Student: Which surface does this nanobody cover on its target, a DUF2007 domain-containing protein from Alphaproteobacteria?

Target: MIEVHRTNDPVEMSFVQAVLKEAGIKTFVTDDQTSSLYGGSLKQLRPRLMVADDDAEEAKRLLKEAFAEIAKSEGA

Starting nanobody: QVQLVESGGGLVQAGGSLRLSCAASGRTSDLHAMGWYRQAPGKQRELVAAISNEGYTRYGDFVKGRFTISRGNAKNTVYLQMNSLSVEDTAVYYCAALVIPSGSSPRRPLRVEFYWGQGTQVTVSS

Predicted complex (target, then binder):
Amino acid sequence: MIEVHRTNDPVEMSFVQAVLKEAGIKTFVTDDQTSSLYGGSLKQLRPRLMVADDDAEEAKRLLKEAFAEIAKSEGA
Amino acid sequence: QVQLVESGGGLVQAGGSLRLSCAASGRTSDLHAMGWYRQAPGKQRELVAAISNEGYTRYGDFVKGRFTISRGNAKNTVYLQMNSLSVEDTAVYYCAALVIPSGSSPRRPLRVEFYWGQGTQVTVSS
């Protein structure tokens, strides 16, 4: 499993999952849950978007293209 | 193709409240998220709020808890409740929709689509 994106913004996480789903790439979301072992929270924890190793390069390219398209629309 | 129609803008006194509505129509089955942007004269368009199909929300930093985005029962209508308005909130508010078209083939190019409404003016007077 390779990390291809990391964000604490749940709207952004939902978006990146949907982009990869439409490309036929299975995703898994995980975060560092070690804070529960100490009975507190770590503000630096950010969920990670994981894909199979064979999908990592395509996933990174697709996410880059998707964010570039959004940036063009917001600048318009 | 998706069409967005905003309503609810107008003139309001500082400290007041206003509720914006946006209805999406057309091919709404591939809607992934909806939201609001605003643009004041001479400034860049900026995110006010977004809501995903799952109901996750995001707000621009300037919102500071004053605005709330919500979704109608049919999921193709969104609302923006704006409280504690100030003169700095004066802008044209645009509804936006993010569409991720369904593909039947993994080899098809990804085409994330972003649609804009015509905008509704919000003017806050002191």

Tutor: A mostly helical face, where hydrophobic target residues Val11, Phe15, Val19 and Ile70 lie among polar Asp9, Ser14, Glu22 and Ser73. Numbering is sequential along each chain, and residues not marked as the target's are the nanobody's. All structures and binding effects here are computed, with none measured experimentally.

Student: What does p.His32Gln + p.Pro106Tyr do?

Tutor: It ranks about level with the start, which remains the working design. In CDR1, glutamine keeps a hydrogen bond to target Ser14 but loses histidine's bonds to the target backbone and its packing against Ser14 and Phe15 there. CDR3 position 106 hardly engages either way.

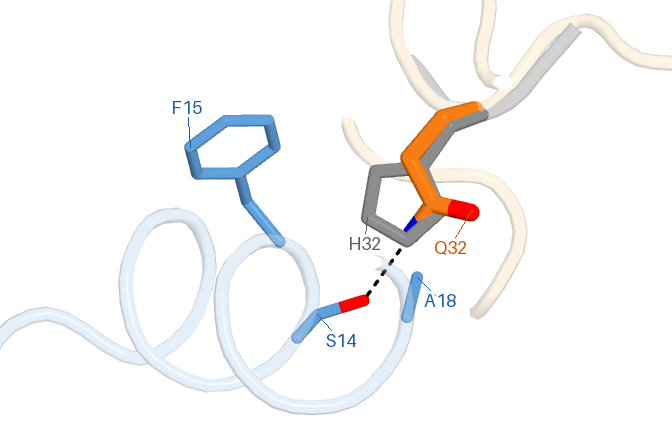
Position 32 in p.His32Gln, with the old side chain gray, the new one orange, and target Ser14, Phe15 and Ala18 blue. In every panel, a dashed line is a polar contact in that particular model; the text goes by what most predictions agree on, which may be fewer bonds.

Student: And p.His32Val + p.Gly103His?

Tutor: The ranking hardly moves, so the start stays. Val32 gives up histidine's hydrogen bonds, while His103 in CDR3 gains packing and a backbone hydrogen bond with target Glu22. Loss and gain may cancel.

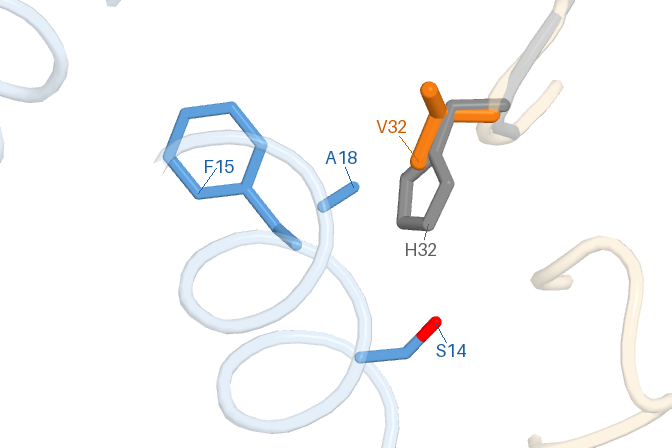
The p.His32Val change beside target Ser14, Phe15 and Ala18.

Student: What about p.Pro101Ser + p.Phe114Ile?

Tutor: This mutant scores far above the start and becomes the working design. In CDR3, Ile114 reaches target Ile70 as well as Ser73. Ser101 only grazes target Glu22, but neighboring Ser102 now hydrogen-bonds to it. Better hydrophobic fit or a loop freed from proline could be responsible.

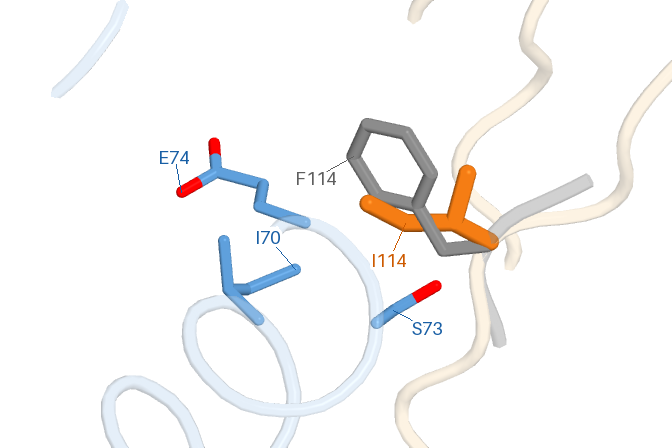
The p.Phe114Ile change with target Ile70, Ser73 and Glu74.

Student: How does p.Arg58Met + p.Ser101Ala fare?

Tutor: It is predicted to destabilize the complex greatly. In CDR2, methionine still touches target Asp9 and Val11 but cannot replace arginine's salt bridge to that aspartate, a plausible cost. Ala101 remains peripheral, though Ser102 loses packing against target Glu22.

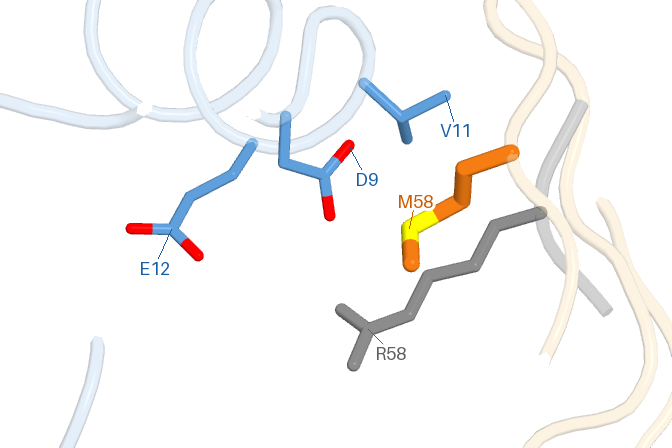
The p.Arg58Met change near target Asp9, Val11 and Glu12.

Student: And p.His32Tyr + p.Ile100Gln?

Tutor: It ranks far lower, with no reliable binding pose. Ile100 in CDR3 covers target Phe15, Ala18, Val19 and Glu22 in the working design. Polar glutamine may suit that largely greasy patch poorly, or tyrosine may crowd position 32.

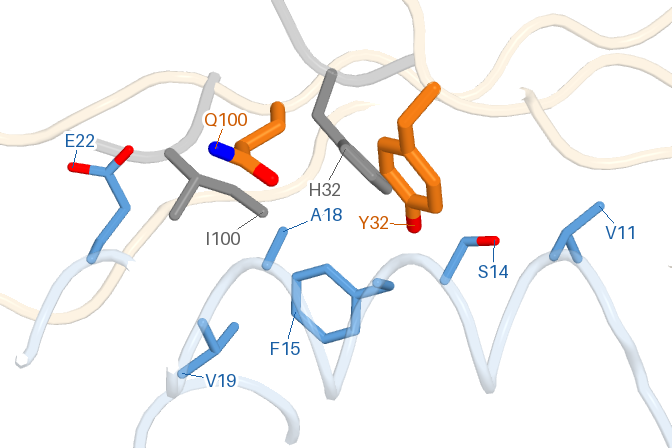
The p.His32Tyr + p.Ile100Gln changes with target Ser14, Phe15, Ala18 and Val19.

Student: What happens with p.His32Val + p.Ile114Arg?

Tutor: It is expected to hurt. Val32 again loses hydrogen bonds. Arg114 trades packing on target Ile70 and Ser73 for a salt bridge with target Glu74, which loses its hydrogen bond from framework Tyr37. Since Val32 is tolerated in another pairing, suspicion leans toward arginine.

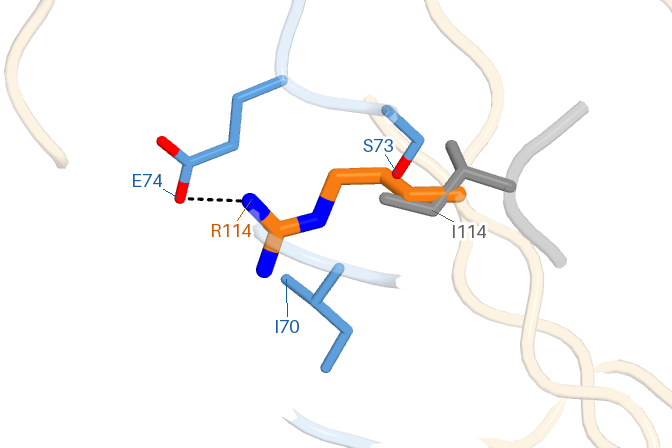
The p.Ile114Arg change beside target Ile70, Ser73 and Glu74.

Student: And with p.Glu54Thr + p.Leu110Asn?

Tutor: That scores far below the working design. CDR2 position 54 loses its hydrogen bond to target Ser14. In CDR3, Asn110 bonds to the backbone of target Val19 but gives up leucine's packing on target Val19 and Leu62. Either loss could matter.

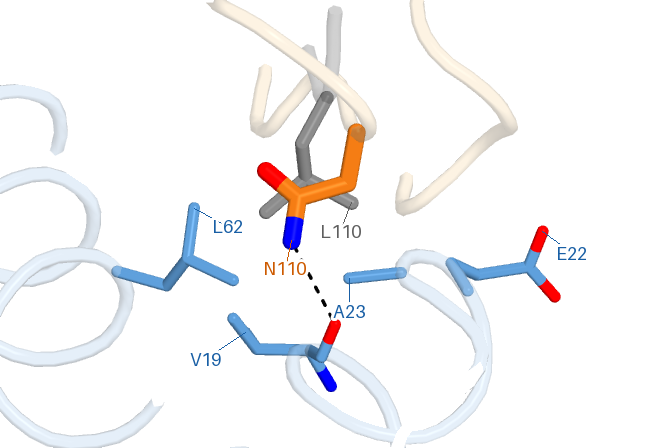
The p.Leu110Asn change among target Val19, Glu22, Ala23 and Leu62.

Student: What about p.Ser102Pro + p.Ile114Met?

Tutor: It is predicted to stabilize the complex, and both changes carry forward. Pro102 rests against target Glu22 without serine's hydrogen bonds, and flexible Met114 keeps target Ile70 and Ser73. Elsewhere in CDR3, Leu98 replaces Val112 against target Ile70, while Arg107 and Pro109 gain target Arg61 and Ala23, respectively. The loop may settle better overall.

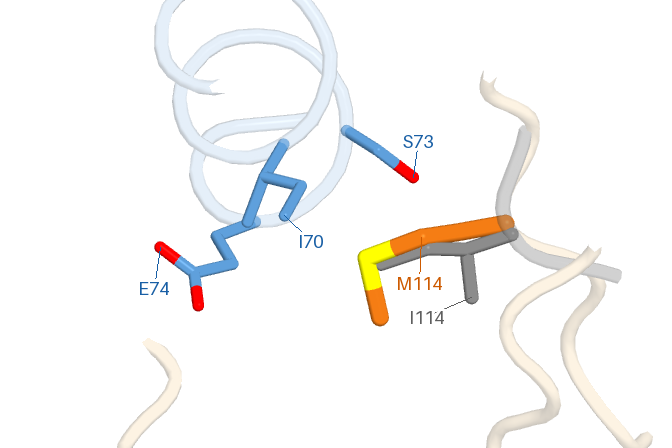
The p.Ile114Met change with target Ile70, Ser73 and Glu74.

Student: How does p.Val112Trp + p.Met114Leu compare?

Tutor: It ranks much lower and cannot be placed with confidence. Val112 normally sits against target Phe15 and Ala66, where tryptophan may not fit, although branched leucine at 114 could contribute.

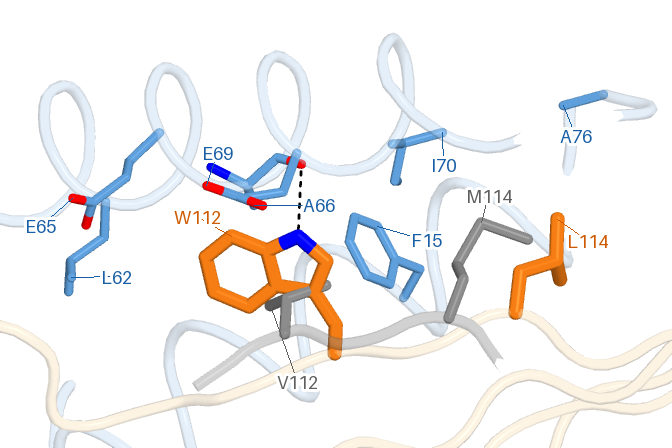
The p.Val112Trp + p.Met114Leu changes with target Phe15, Ala66, Glu69 and Ile70.

Student: And p.Glu54Tyr + p.Pro109Val?

Tutor: This pair is expected to hurt badly, and its pose is uncertain. It puts at risk both Glu54's hydrogen bond to target Ser14 and the rigid Pro109 ring's fit against target Ala23 and Leu62.

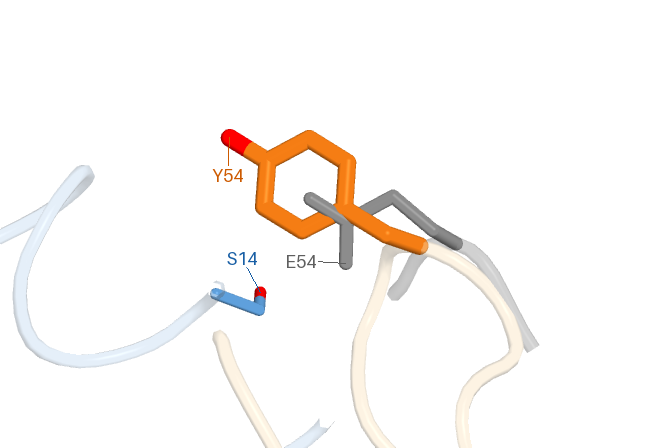
The p.Glu54Tyr change laid onto the working design's pose, beside target Ser14.

Student: What does p.Ala50Phe + p.Tyr56Trp do?

Tutor: It scores far below the working design. In CDR2, Ala50 skims target Val11, whereas Phe50 finds no lasting contact. Trp56 keeps target Val11 but loses target Pro10. The extra bulk may distort the fit.

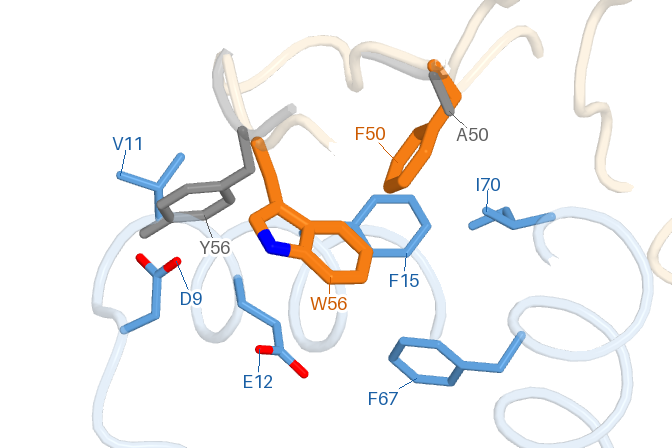
The p.Ala50Phe + p.Tyr56Trp changes near target Asp9, Val11 and Phe15, with the old binder laid onto the new pose.

Student: And p.Ser52Phe + p.Pro102Ala?

Tutor: Strong destabilization is predicted, without a trustworthy pose. Small Ser52 in CDR2 brushes target Ser14, so phenylalanine might clash there, while alanine removes the ring that meets target Glu22.

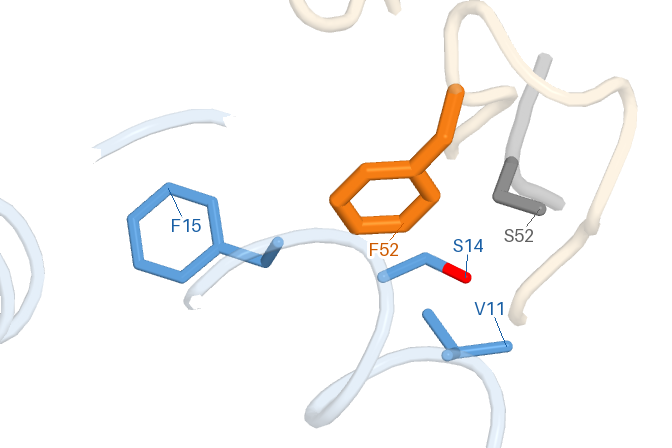
The p.Ser52Phe change near target Val11, Ser14 and Phe15.

Student: What about p.Ser52Val + p.Leu110Val?

Tutor: It ranks higher and becomes the working design. Val52 packs against target Val11 and Ser14, where serine made little contact. Val110 keeps target Glu22 and Ala23 but no longer reaches target Val19 or Leu62. The new packing at 52 may outweigh that loss.

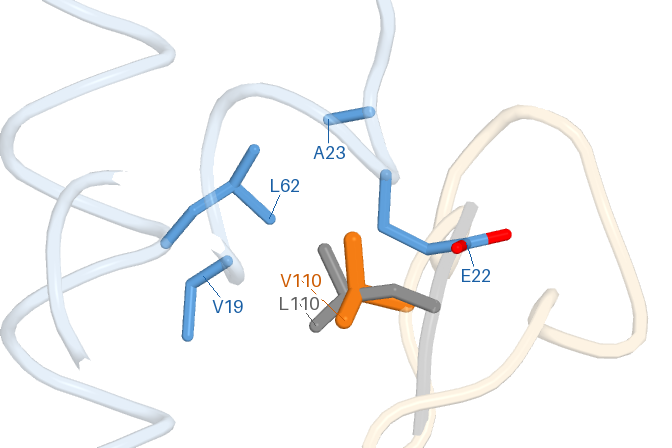
The p.Leu110Val change among target Val19, Glu22, Ala23 and Leu62.

Student: And p.Val52Thr + p.Pro102Ala?

Tutor: It scores about the same and is not kept. Threonine, shaped like valine, preserves its contacts, and Ala102 swaps packing for a backbone hydrogen bond to target Glu22. That tolerance suggests phenylalanine is the trouble in p.Ser52Phe + p.Pro102Ala.

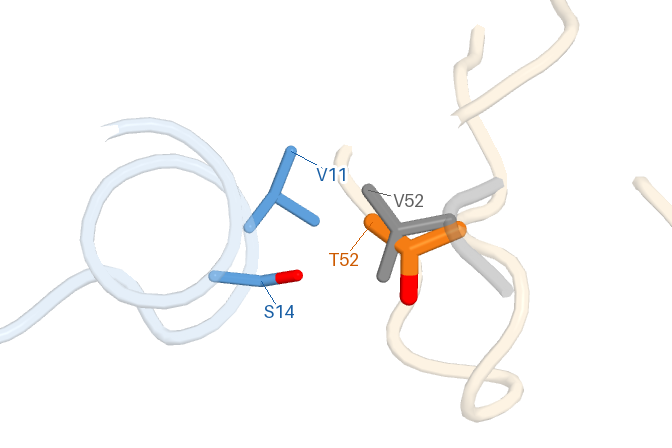
The p.Val52Thr change beside target Val11 and Ser14.

Student: How does p.Tyr56Thr + p.Val112His fare?

Tutor: It ranks far lower, and no dependable pose emerges. Threonine may fall short of target Pro10, which tyrosine covers, and histidine brings bulk and polarity to valine's site on target Phe15, Ala66 and Ile70.

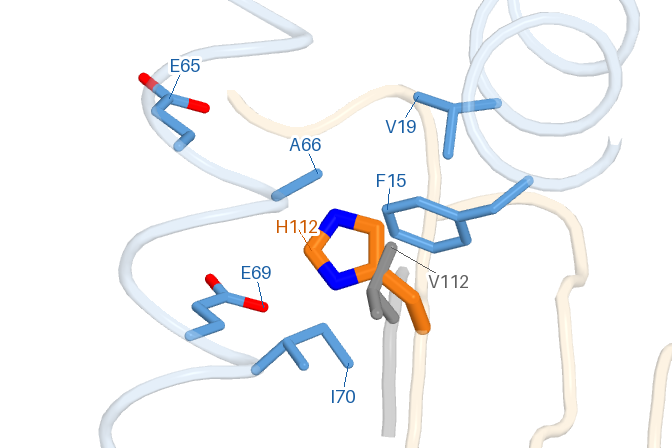
The p.Val112His change with target Phe15, Ala66 and Ile70.

Student: And p.Thr57Ser + p.Arg107Lys?

Tutor: It is expected neither to help nor to hurt, so the working design stands. CDR2 position 57 stays at the fringe of target Val11. Position 107 bonds to target Arg61 through its own backbone, which lysine supplies too.

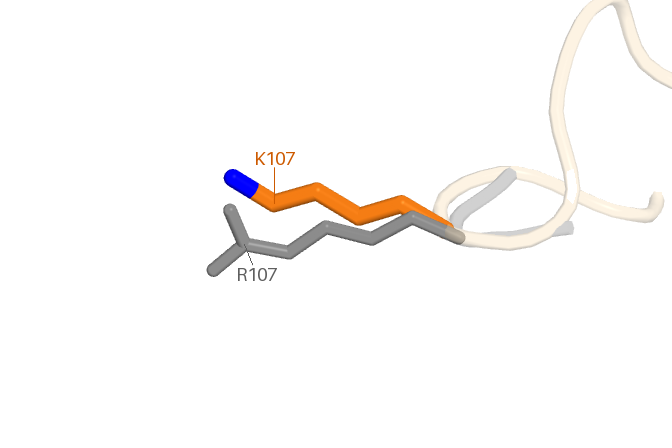
The p.Arg107Lys change, with no target residue close enough to draw.

Student: What happens with p.Arg58His + p.Ser101Lys?

Tutor: It ranks roughly level and is not carried forward. His58 replaces the salt bridge to target Asp9 with a hydrogen bond, while Lys101 still only grazes target Glu22. Set beside the methionine mutant, this suggests the aspartate needs a polar partner.

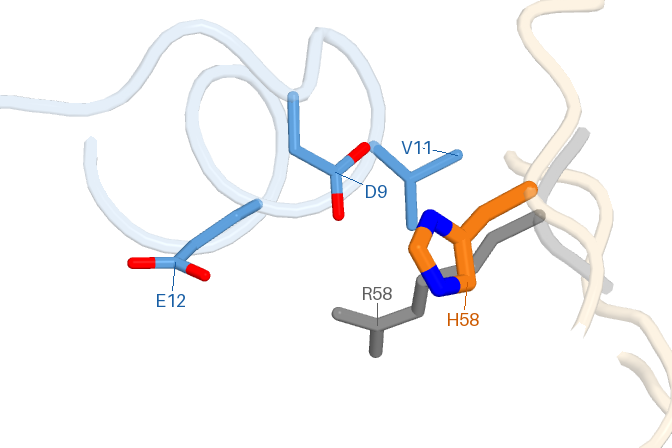
The p.Arg58His change near target Asp9, Val11 and Glu12.

Student: And with p.Pro109Asn + p.Val112Phe?

Tutor: It is predicted to destabilize the complex substantially. Asn109 loosens proline's hold on target Ala23 and Leu62. Phe112 gains target Val19 and Glu69, but both it and Met114 lose target Ile70, and His32 loses its bond to target Ser14. A larger ring or slacker loop may shift the interface.

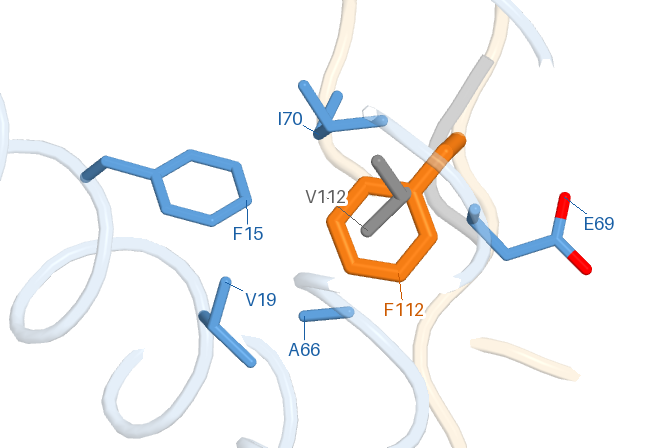
The p.Val112Phe change among target Phe15, Val19, Ala66, Glu69 and Ile70.

Student: What about p.Arg58Glu + p.Ile100Trp?

Tutor: It scores far below the working design, with its placement unresolved. Glutamate would face target Asp9 with a like charge in place of a salt bridge, and tryptophan may overfill isoleucine's site by target Phe15 and Val19.

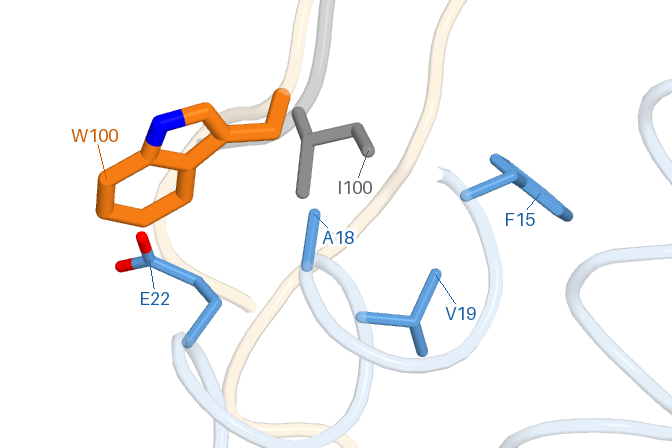
The p.Ile100Trp change laid onto the working design's pose, with target Phe15, Ala18, Val19 and Glu22.

Student: Which design ranks highest overall?

Tutor: The one carrying p.Ser52Val + p.Pro101Ser + p.Ser102Pro + p.Leu110Val + p.Phe114Met. It scores far above the start, with a confidently predicted interface.

Its sequence: QVQLVESGGGLVQAGGSLRLSCAASGRTSDLHAMGWYRQAPGKQRELVAAIVNEGYTRYGDFVKGRFTISRGNAKNTVYLQMNSLSVEDTAVYYCAALVISPGSSPRRPVRVEMYWGQGTQVTVSS

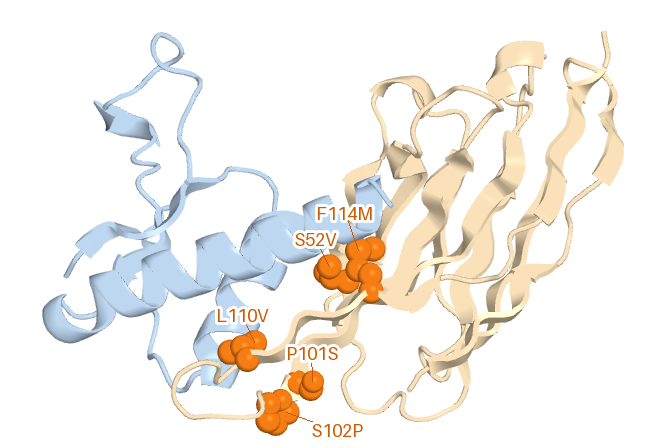
The whole final complex, with the target pale blue, the binder pale orange, and side chains that differ from the start as orange spheres.

Student: So what does this target want from a binder?

Tutor: The changes come in pairs, so single-position lessons are inferences. The predictions favor moderately sized hydrophobic side chains over target Phe15, Val19 and Ile70, supplied by Leu98, Ile100, Val112 and Met114, with Pro109 and Val110 near target Ala23. In CDR2 they favor compact valine or threonine at 52, tyrosine at 56 against target Pro10, and arginine or histidine at 58 facing target Asp9. Glu54 and His32 provide hydrogen bonds to target Ser14, though 32 tolerates some substitution, as do 57, 101, 102 and 107.

The predictions disfavor bulky aromatics at 50, 52, 100 and 112, polar or charged replacements at 100, 109, 110 and 114, and a nonpolar or acidic side chain at 58.